The binder covered a surface of a lytic transglycosylase domain-containing protein from Mesorhizobium sp. made up of a proline-rich loop and the helical stretch that followed it. Nonpolar patches lay there among acidic and basic side chains.

Target sequence: MLISSSLCLLLCAGCTTTQPPKVVVKYVTVERHIPASLIRPPPPGWSKPGGPEITADFIERGDVNETALRVCTAQIRKIAEWDRQ

Starting binder, 93 residues: NSEEEIISKLFEEIEKEIYSLYEEFKEKIGKTDDDDEKYELTLKIGEELRDLIKDFAKEVDKSPEKSSEKNIENFQILYRLRSDFVTELFLLN

Structure prediction before any mutation:
Amino acid sequence: MLISSSLCLLLCAGCTTTQPPKVVVKYVTVERHIPASLIRPPPPGWSKPGGPEITADFIERGDVNETALRVCTAQIRKIAEWDRQ
Amino acid sequence: NSEEEIISKLFEEIEKEIYSLYEEFKEKIGKTDDDDEKYELTLKIGEELRDLIKDFAKEVDKSPEKSSEKNIENFQILYRLRSDFVTELFLLN
Repeated sequence: MLISSSLCLLLCAGCTTTQPPKVVVKYVTVERHIPASLIRPPPPGWSKPGGPEITADFIERGDVNETALRVCTAQIRKIAEWDRQ
Repeated sequence: NSEEEIISKLFEEIEKEIYSLYEEFKEKIGKTDDDDEKYELTLKIGEELRDLIKDFAKEVDKSPEKSSEKNIENFQILYRLRSDFVTELFLLN
């Protein structure tokens, strides 16, 4: 009878636990958006029905396609720079 | 050479027009805050410069010397100007 009472008191003393403060982590989403100018299509490539026919067509195709490539390359580089921020 | 002088004067007029169009569109793009309008203006100048150079090509094509080394160099210069201006305006947006 006394042993049962003492064991009960010891168990009751063990019920007082210090719980850590409850930390509620609140995530604040920070969304980064690529500048609109970097994701728009570059200028269109050269096209002509039937393909190039005269010397001027071949020159035009070269420079128009080079322009599109220059813009596309620069857009990709700027996206890479934006991503490293 | 009279033909060479006519073509040279036409080249200078086309070059001057290219610079004039560039300045006009750069000003228009700089005055708008609408990103979609900026993009459309940049596409539009690219086509207008291309059309202007094609009109020059039509006049040169009437010449028996149309594929001369000088005329090829003139086209390369004009299309390089287009390339530089279009690229710059796309990347300013």

The binder's second helix met the target's Arg40, Pro41 and Glu60, while its third ran from the target's Thr55 to Lys78. All structures and effects on binding described here were a prediction model's estimates, and none was measured. Each round mutated the incumbent, the best binder up to that point.

## Round 1: Position 90

With tryptophan in place of Phe90, predicted binding was about level with the incumbent's. Both rings lay against the target's Pro42, Pro43 and Val71, so the larger one found no new partner. The binder's Leu43 gained a contact with the target's Pro43, but its Tyr39, Thr87 and Leu91 each gave up some packing. The incumbent stayed.

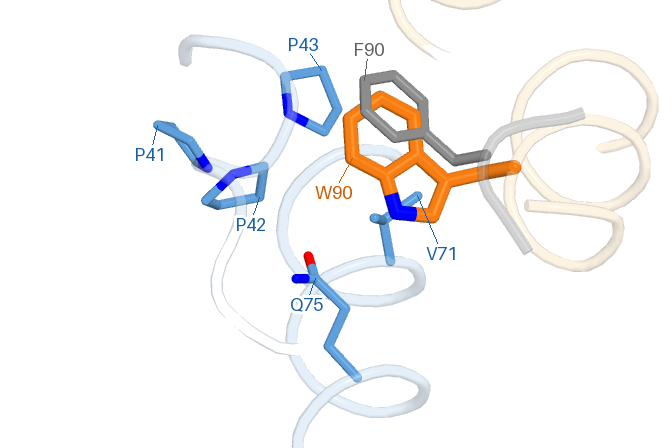
Tryptophan in place of Phe90 near the target's Pro42, Pro43 and Val71, with the old side chain gray, the new one orange and target residues blue. In every panel, a dashed line is a polar contact in that particular model; the description keeps to bonds found in a majority of the models.

## Round 2: Positions 39, 75, 83 and 93

Introducing methionine in place of Tyr39, lysine in place of Phe75, threonine in place of Ser83 and glutamine in place of Asn93 greatly loosened the predicted grip. The variant could not be placed reliably and was dropped. Phe75 had covered the target's Ala56 and Ile59, a nonpolar patch that might resist a charged lysine, but any of the four mutations could have contributed.

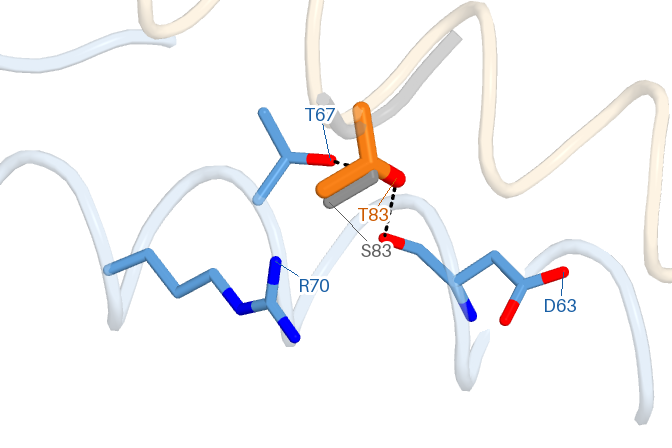
Threonine in place of Ser83, with the target's Asp63, Thr67 and Arg70.

## Round 3: Positions 47, 72, 75 and 82

Carrying alanine in place of Glu47, aspartate in place of Ile72, leucine in place of Phe75 and proline in place of Arg82, the binder was predicted to be far weaker. No dependable complex emerged, and the incumbent remained. Aspartate put a charge where Ile72 had rested on the target's Thr55 and Ile59, and proline tends to disrupt helices. Both were plausible causes, though neither was tested alone.

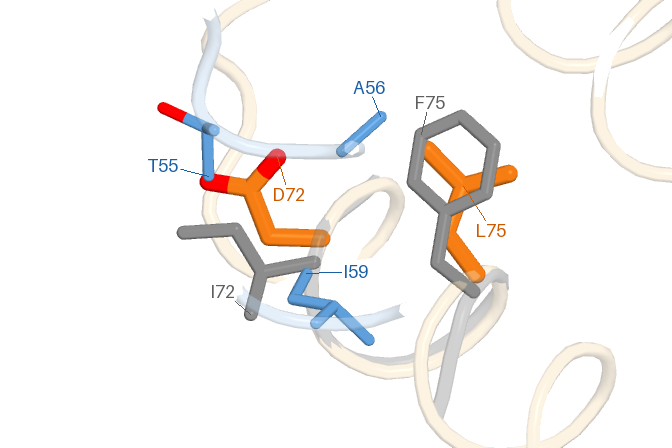
Leucine in place of Phe75 and aspartate in place of Ile72, laid onto the earlier pose beside the target's Thr55, Ala56 and Ile59.

## Round 4: Positions 35, 79 and 91

Phenylalanine in place of Asp35, histidine in place of Tyr79 and valine in place of Leu91 lowered predicted binding and were discarded. Tyr79 had hydrogen-bonded to the target's Glu60 and lain against its Asp63, while Leu91 had touched its Ala74. Shorter side chains might not have reached these partners, but the variant's position was too uncertain to tell.

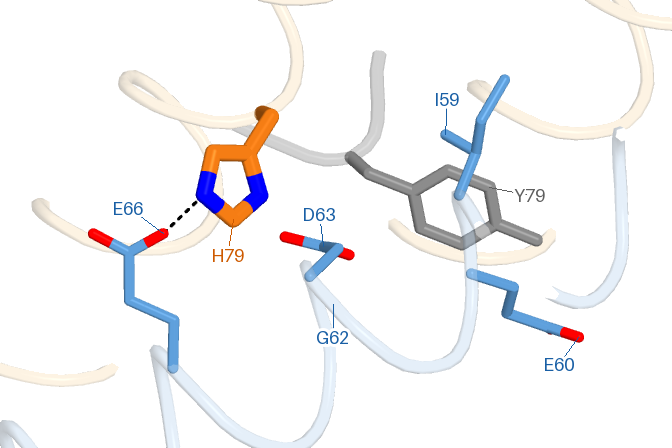
Histidine in place of Tyr79, with the target's Ile59, Glu60 and Asp63.

## Round 5: Positions 35, 47, 54 and 80

Adding tryptophan in place of Asp35, arginine in place of Glu47, alanine in place of Lys54 and histidine in place of Arg80 sharply weakened the modelled hold. Only Arg80 had made a substantial contact, a salt bridge to the target's Glu66, although it also sat near the target's like-charged Arg70. With no trustworthy pose, the cause remained unclear, and the set was rejected.

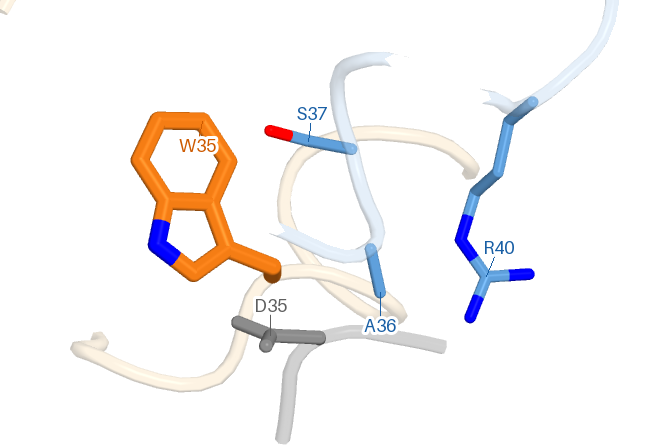
Tryptophan in place of Asp35, with the target's Ala36, Ser37 and Arg40.

## Round 6: Positions 36, 80, 83 and 86

With tryptophan in place of Asp36, asparagine in place of Arg80, tryptophan in place of Ser83 and tyrosine in place of Val86, the binder was expected to be much weaker. It found no convincing placement and was set aside. The mutations removed the side chains that formed salt bridges to the target's Arg40 and Glu66, and they may also have crowded its Thr67 with two large rings.

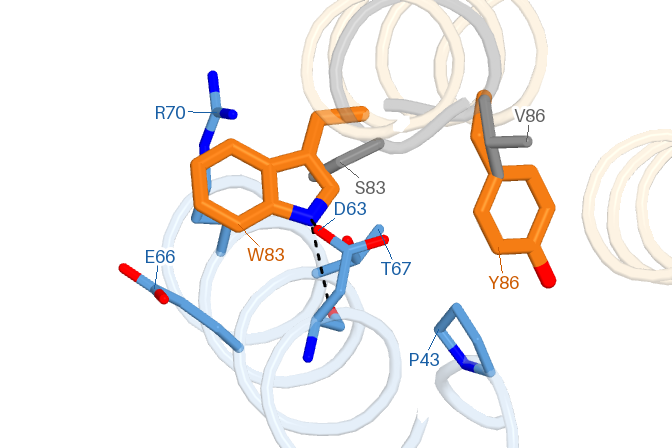
Tryptophan in place of Ser83 and tyrosine in place of Val86, near the target's Asp63, Thr67 and Arg70.

## Round 7: Positions 67 and 87

Aspartate in place of Ser67 and valine in place of Thr87 raised predicted binding. Ser67, in a binder loop, had only grazed the target's Thr55, whereas the carboxylate of Asp67 hydrogen-bonded to it. Val87, similar to threonine in shape but nonpolar, stayed against the target's Arg70 with less contact to its Val71. The binder's Tyr79 also reached the target's Ile59. The new hydrogen bond may have helped, but credit belonged to the pair, which entered the incumbent.

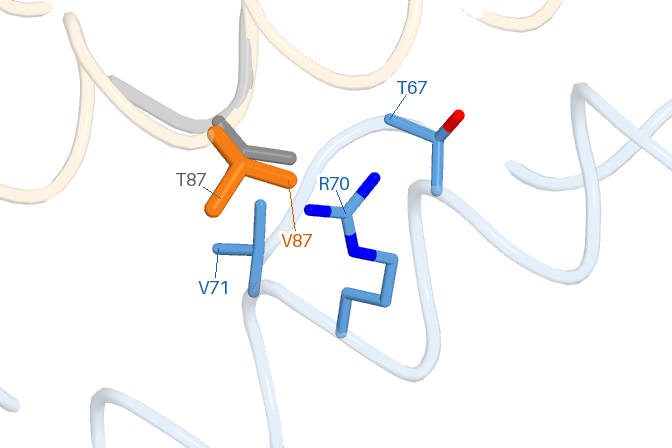
Valine in place of Thr87, with the target's Thr67, Arg70 and Val71.

## Round 8: Positions 35, 42 and 82

Introducing proline in place of Asp35, isoleucine in place of Thr42 and tyrosine in place of Arg82 loosened the computed grip. Tyr82 settled onto the target's Val64 and Thr67, which arginine had hardly touched, while Pro35 and Ile42 only brushed its Arg40. However, the binder shifted and its Asp36 lost the salt bridge to that arginine, perhaps outweighing the added packing. The incumbent was kept.

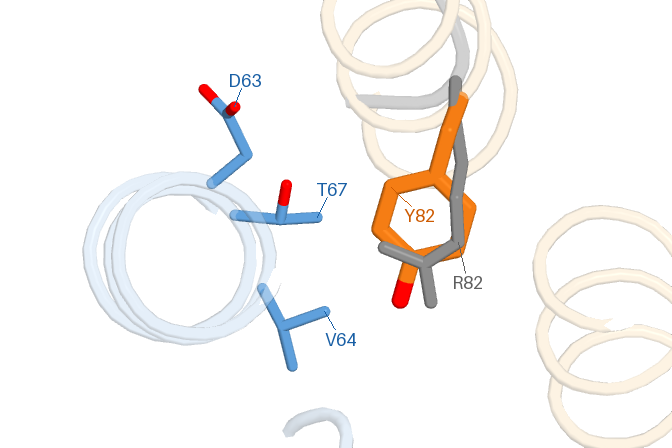
Tyrosine in place of Arg82, with the target's Asp63, Val64 and Thr67.

## Round 9: Positions 83 and 86

Carrying alanine in place of Ser83 and tyrosine in place of Val86, the binder was predicted to be far weaker. It had no reliable pose and was dropped. Alanine lacked the hydroxyl that had bonded to the target's Thr67 and Arg70. Tyr86 had also been present in round 6, suggesting limited room over the target's Thr67, though position 83 changed both times.

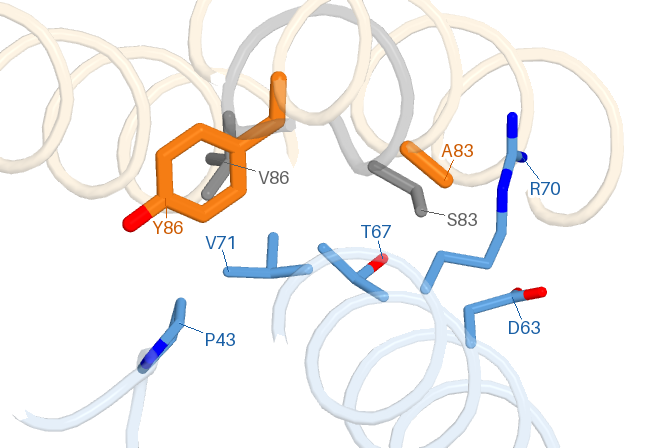
Alanine in place of Ser83 and tyrosine in place of Val86, near the target's Thr67, Arg70 and Val71.

## Round 10: Position 39

Lysine in place of Tyr39 increased predicted binding and was carried forward. Lys39 still lay along the target's Arg40 but lacked tyrosine's packing and hydrogen bond to its Pro41, so the local contacts did not explain the gain.

Elsewhere, the binder's Asp35 took over from Asp36 in pairing with the target's Arg40, and Lys54 took over from Arg50 in pairing with its Glu60. The binder's Asp67 lost its hydrogen bond. The benefit may have come from this wider rearrangement.

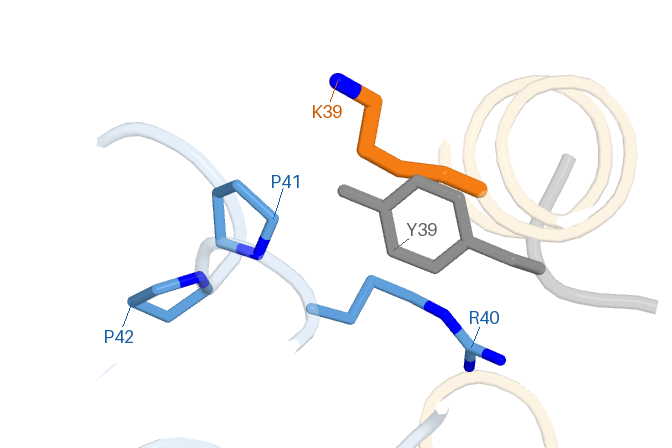
Lysine in place of Tyr39, with the target's Arg40, Pro41 and Pro42.

## Round 11: Positions 43 and 61

Adding methionine in place of Leu43 and glutamate in place of Asp61 greatly weakened the predicted hold. Met43 extended leucine's contact with the target's Pro43 to Pro44, and Glu61 just reached its Ile54. Meanwhile, the binder's Arg82, Phe90 and Leu91 lost contacts with the target's Asp63, Pro41 and Ser37, respectively. These modest changes did not readily account for so large a fall. Neither mutation was kept.

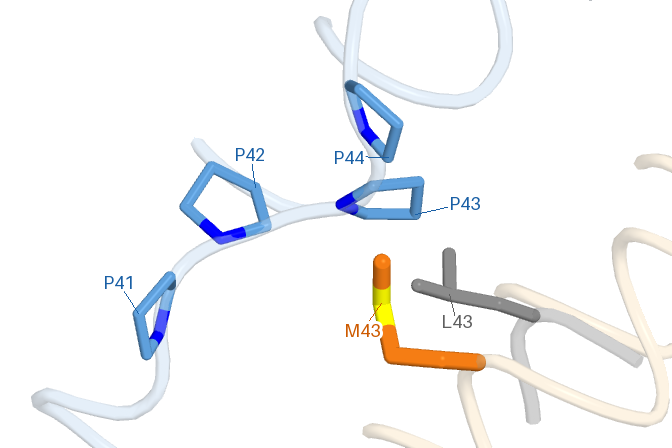
Methionine in place of Leu43, beside the target's Pro41 through Pro44.

## Round 12: Positions 39 and 90

With histidine in place of Lys39 and glutamine in place of Phe90, the binder was expected to be much weaker. His39 preserved the contact with the target's Arg40. Phe90, however, had spread across the target's Arg40 through Pro43 and Val71, and Gln90 retained only Val71. Proline rings stack well against aromatic faces, so losing the phenyl ring was the likelier cause. The incumbent stood.

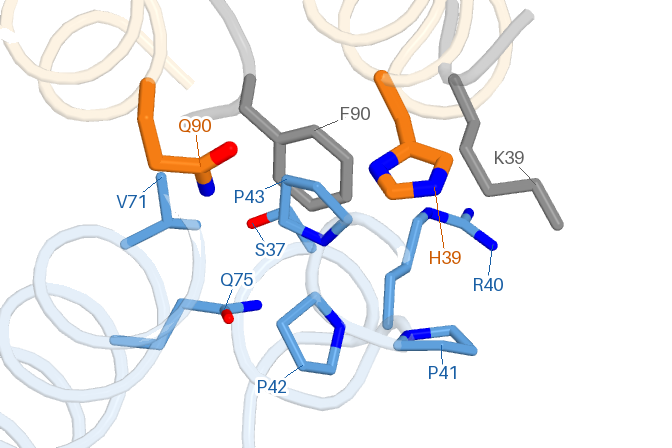
Glutamine in place of Phe90 and histidine in place of Lys39, near the target's Arg40 through Pro43 and Val71.

## Round 13: Positions 61, 83 and 90

Glutamate in place of Asp61, arginine in place of Ser83 and tryptophan in place of Phe90 sent predicted binding far down. The new contacts looked attractive: Glu61 lay on the target's Ile54, Arg83 formed salt bridges to its Asp63 and Glu66, and Trp90 hydrogen-bonded to its Gln75.

Yet the binder shifted, position 90 lost the target's Arg40 and Pro41, and Arg83 sat near the target's positive Arg70. Glu61 was shared with round 11, which made it suspect without establishing blame. The set was discarded.

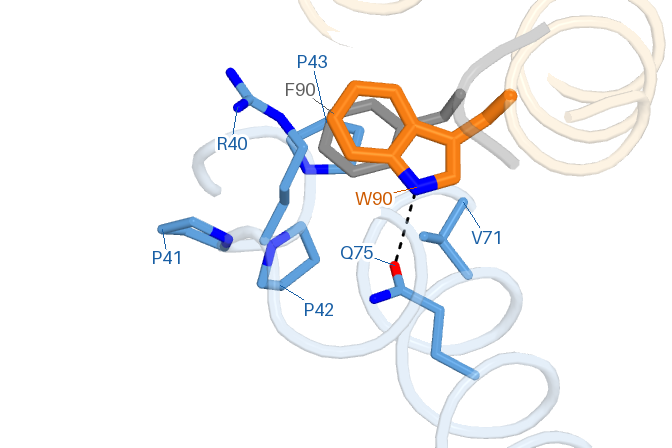
Tryptophan in place of Phe90, with the target's Arg40 through Pro43, Val71 and Gln75.

## Round 14: Positions 39, 82 and 83

Introducing tyrosine in place of Lys39, tyrosine in place of Arg82 and arginine in place of Ser83 tightened the modelled grip. Tyr39 recovered its contacts with the target's Pro41. Tyr82 gave up a salt bridge to the target's Asp63 to cover its Val64 and Thr67, while Arg83 traded serine's hydrogen bonds for salt bridges to that aspartate and the neighboring Glu66. The binder's Asp36, Arg50 and Asp67 regained their earlier polar bonds.

All three mutations joined the incumbent. Tyr82 and Arg83 had each appeared in a losing variant, and they may have worked together here because one took up the charge pairing that the other released.

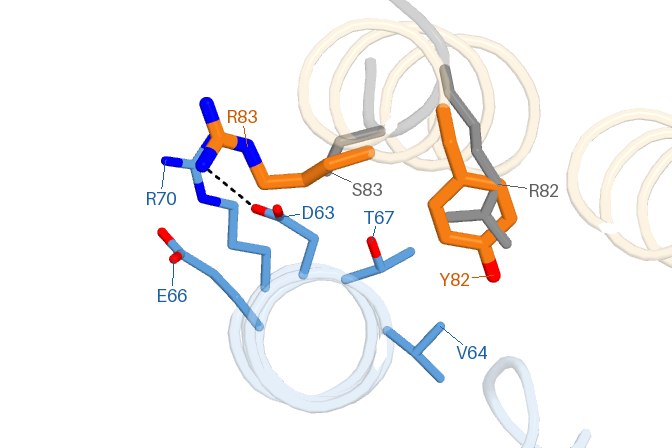
Arginine in place of Ser83 and tyrosine in place of Arg82, with the target's Asp63, Val64, Glu66, Thr67 and Arg70.

## Round 15: Positions 15, 43, 75 and 90

Carrying aspartate in place of Glu15, methionine in place of Leu43, leucine in place of Phe75 and tryptophan in place of Phe90, the binder was predicted to be stronger, and it became the incumbent. Asp15 made no steady contact, Met43 only skimmed the target's prolines, and Leu75 and Trp90 kept their predecessors' partners. The binder's Asp35 gained a backbone hydrogen bond with the target's Arg40, and its Asp61 met the target's Ile54, while Arg83 and Leu91 each lost a contact. The fit may have improved subtly, but no single mutation could be credited.

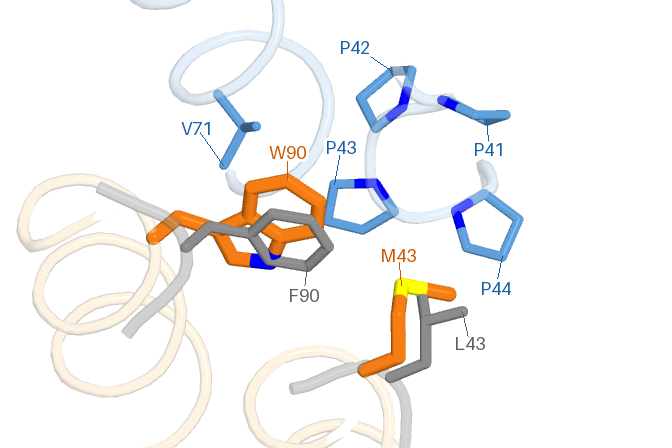
Tryptophan in place of Phe90 and methionine in place of Leu43, near the target's Pro41 through Pro44 and Val71.

## Round 16: Position 83

Isoleucine in place of Arg83 cut predicted binding sharply and was rejected. Ile83 packed against the target's Asp63, Glu66 and Arg70 and removed the like-charge proximity to the last, but it could not keep the salt bridge to Asp63. Because this mutation stood alone, it suggested that a polar partner for these residues mattered more than nonpolar packing.

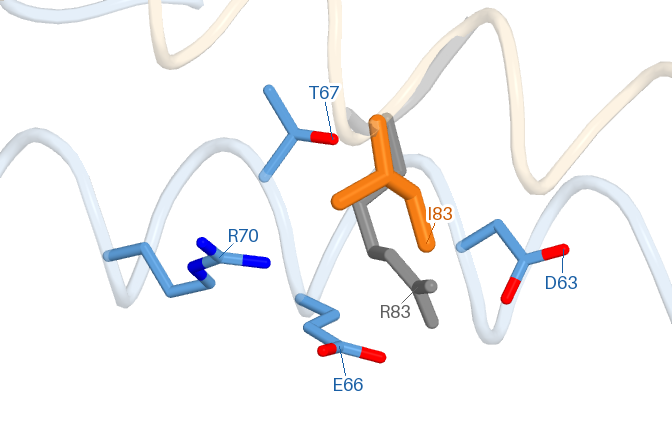
Isoleucine in place of Arg83, with the target's Asp63, Glu66, Thr67 and Arg70.

## What the predictions favored

The best design was that of round 15, which had a confidently modelled interface and was predicted to bind far better than the start. It differed from the start by Asp15, Met43, Asp67, Leu75, Tyr82, Arg83, Val87 and Trp90.

Final binder: NSEEEIISKLFEEIDKEIYSLYEEFKEKIGKTDDDDEKYELTMKIGEELRDLIKDFAKEVDKSPEKDSEKNIENLQILYRLYRDFVVELWLLN

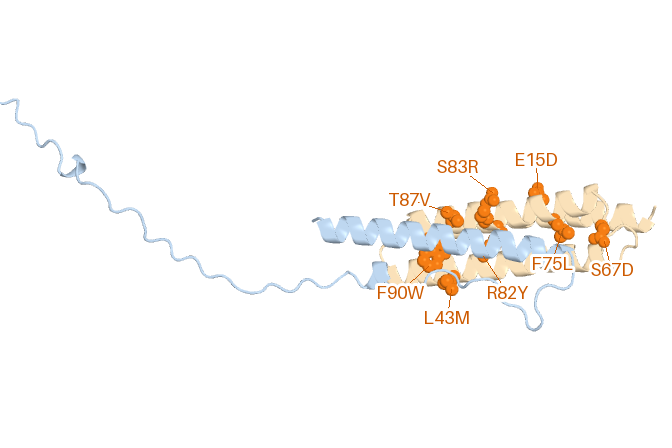
The final complex, with the target pale blue, the binder pale orange and side chains differing from the start shown as orange spheres.

On the target's nonpolar patches, the predictions favored an aromatic ring at binder position 90 over Pro42, Pro43 and Val71, and hydrophobic residues at 72 and 75 around Thr55, Ala56 and Ile59. Binder tyrosines at 79 and 82 covered the target's helix from Ile59 to Thr67, followed by compact valines at 86 and 87. Either tyrosine or lysine served at binder position 39, depending on the other residues.

The target's polar groups were matched by complementary partners: its Arg40 by the binder's Asp36, Glu60 by Arg50, Asp63 by Arg83, Arg70 by Asp84 and Thr55 by Asp67.

The clearest thing to avoid was isoleucine at binder position 83, where the favored designs all had a polar side chain. On evidence from combined mutations only, the predictions also disfavored charges at 72 or 75, proline at 82, tyrosine at 86, glutamate at 61 and loss of the aromatic ring at 90.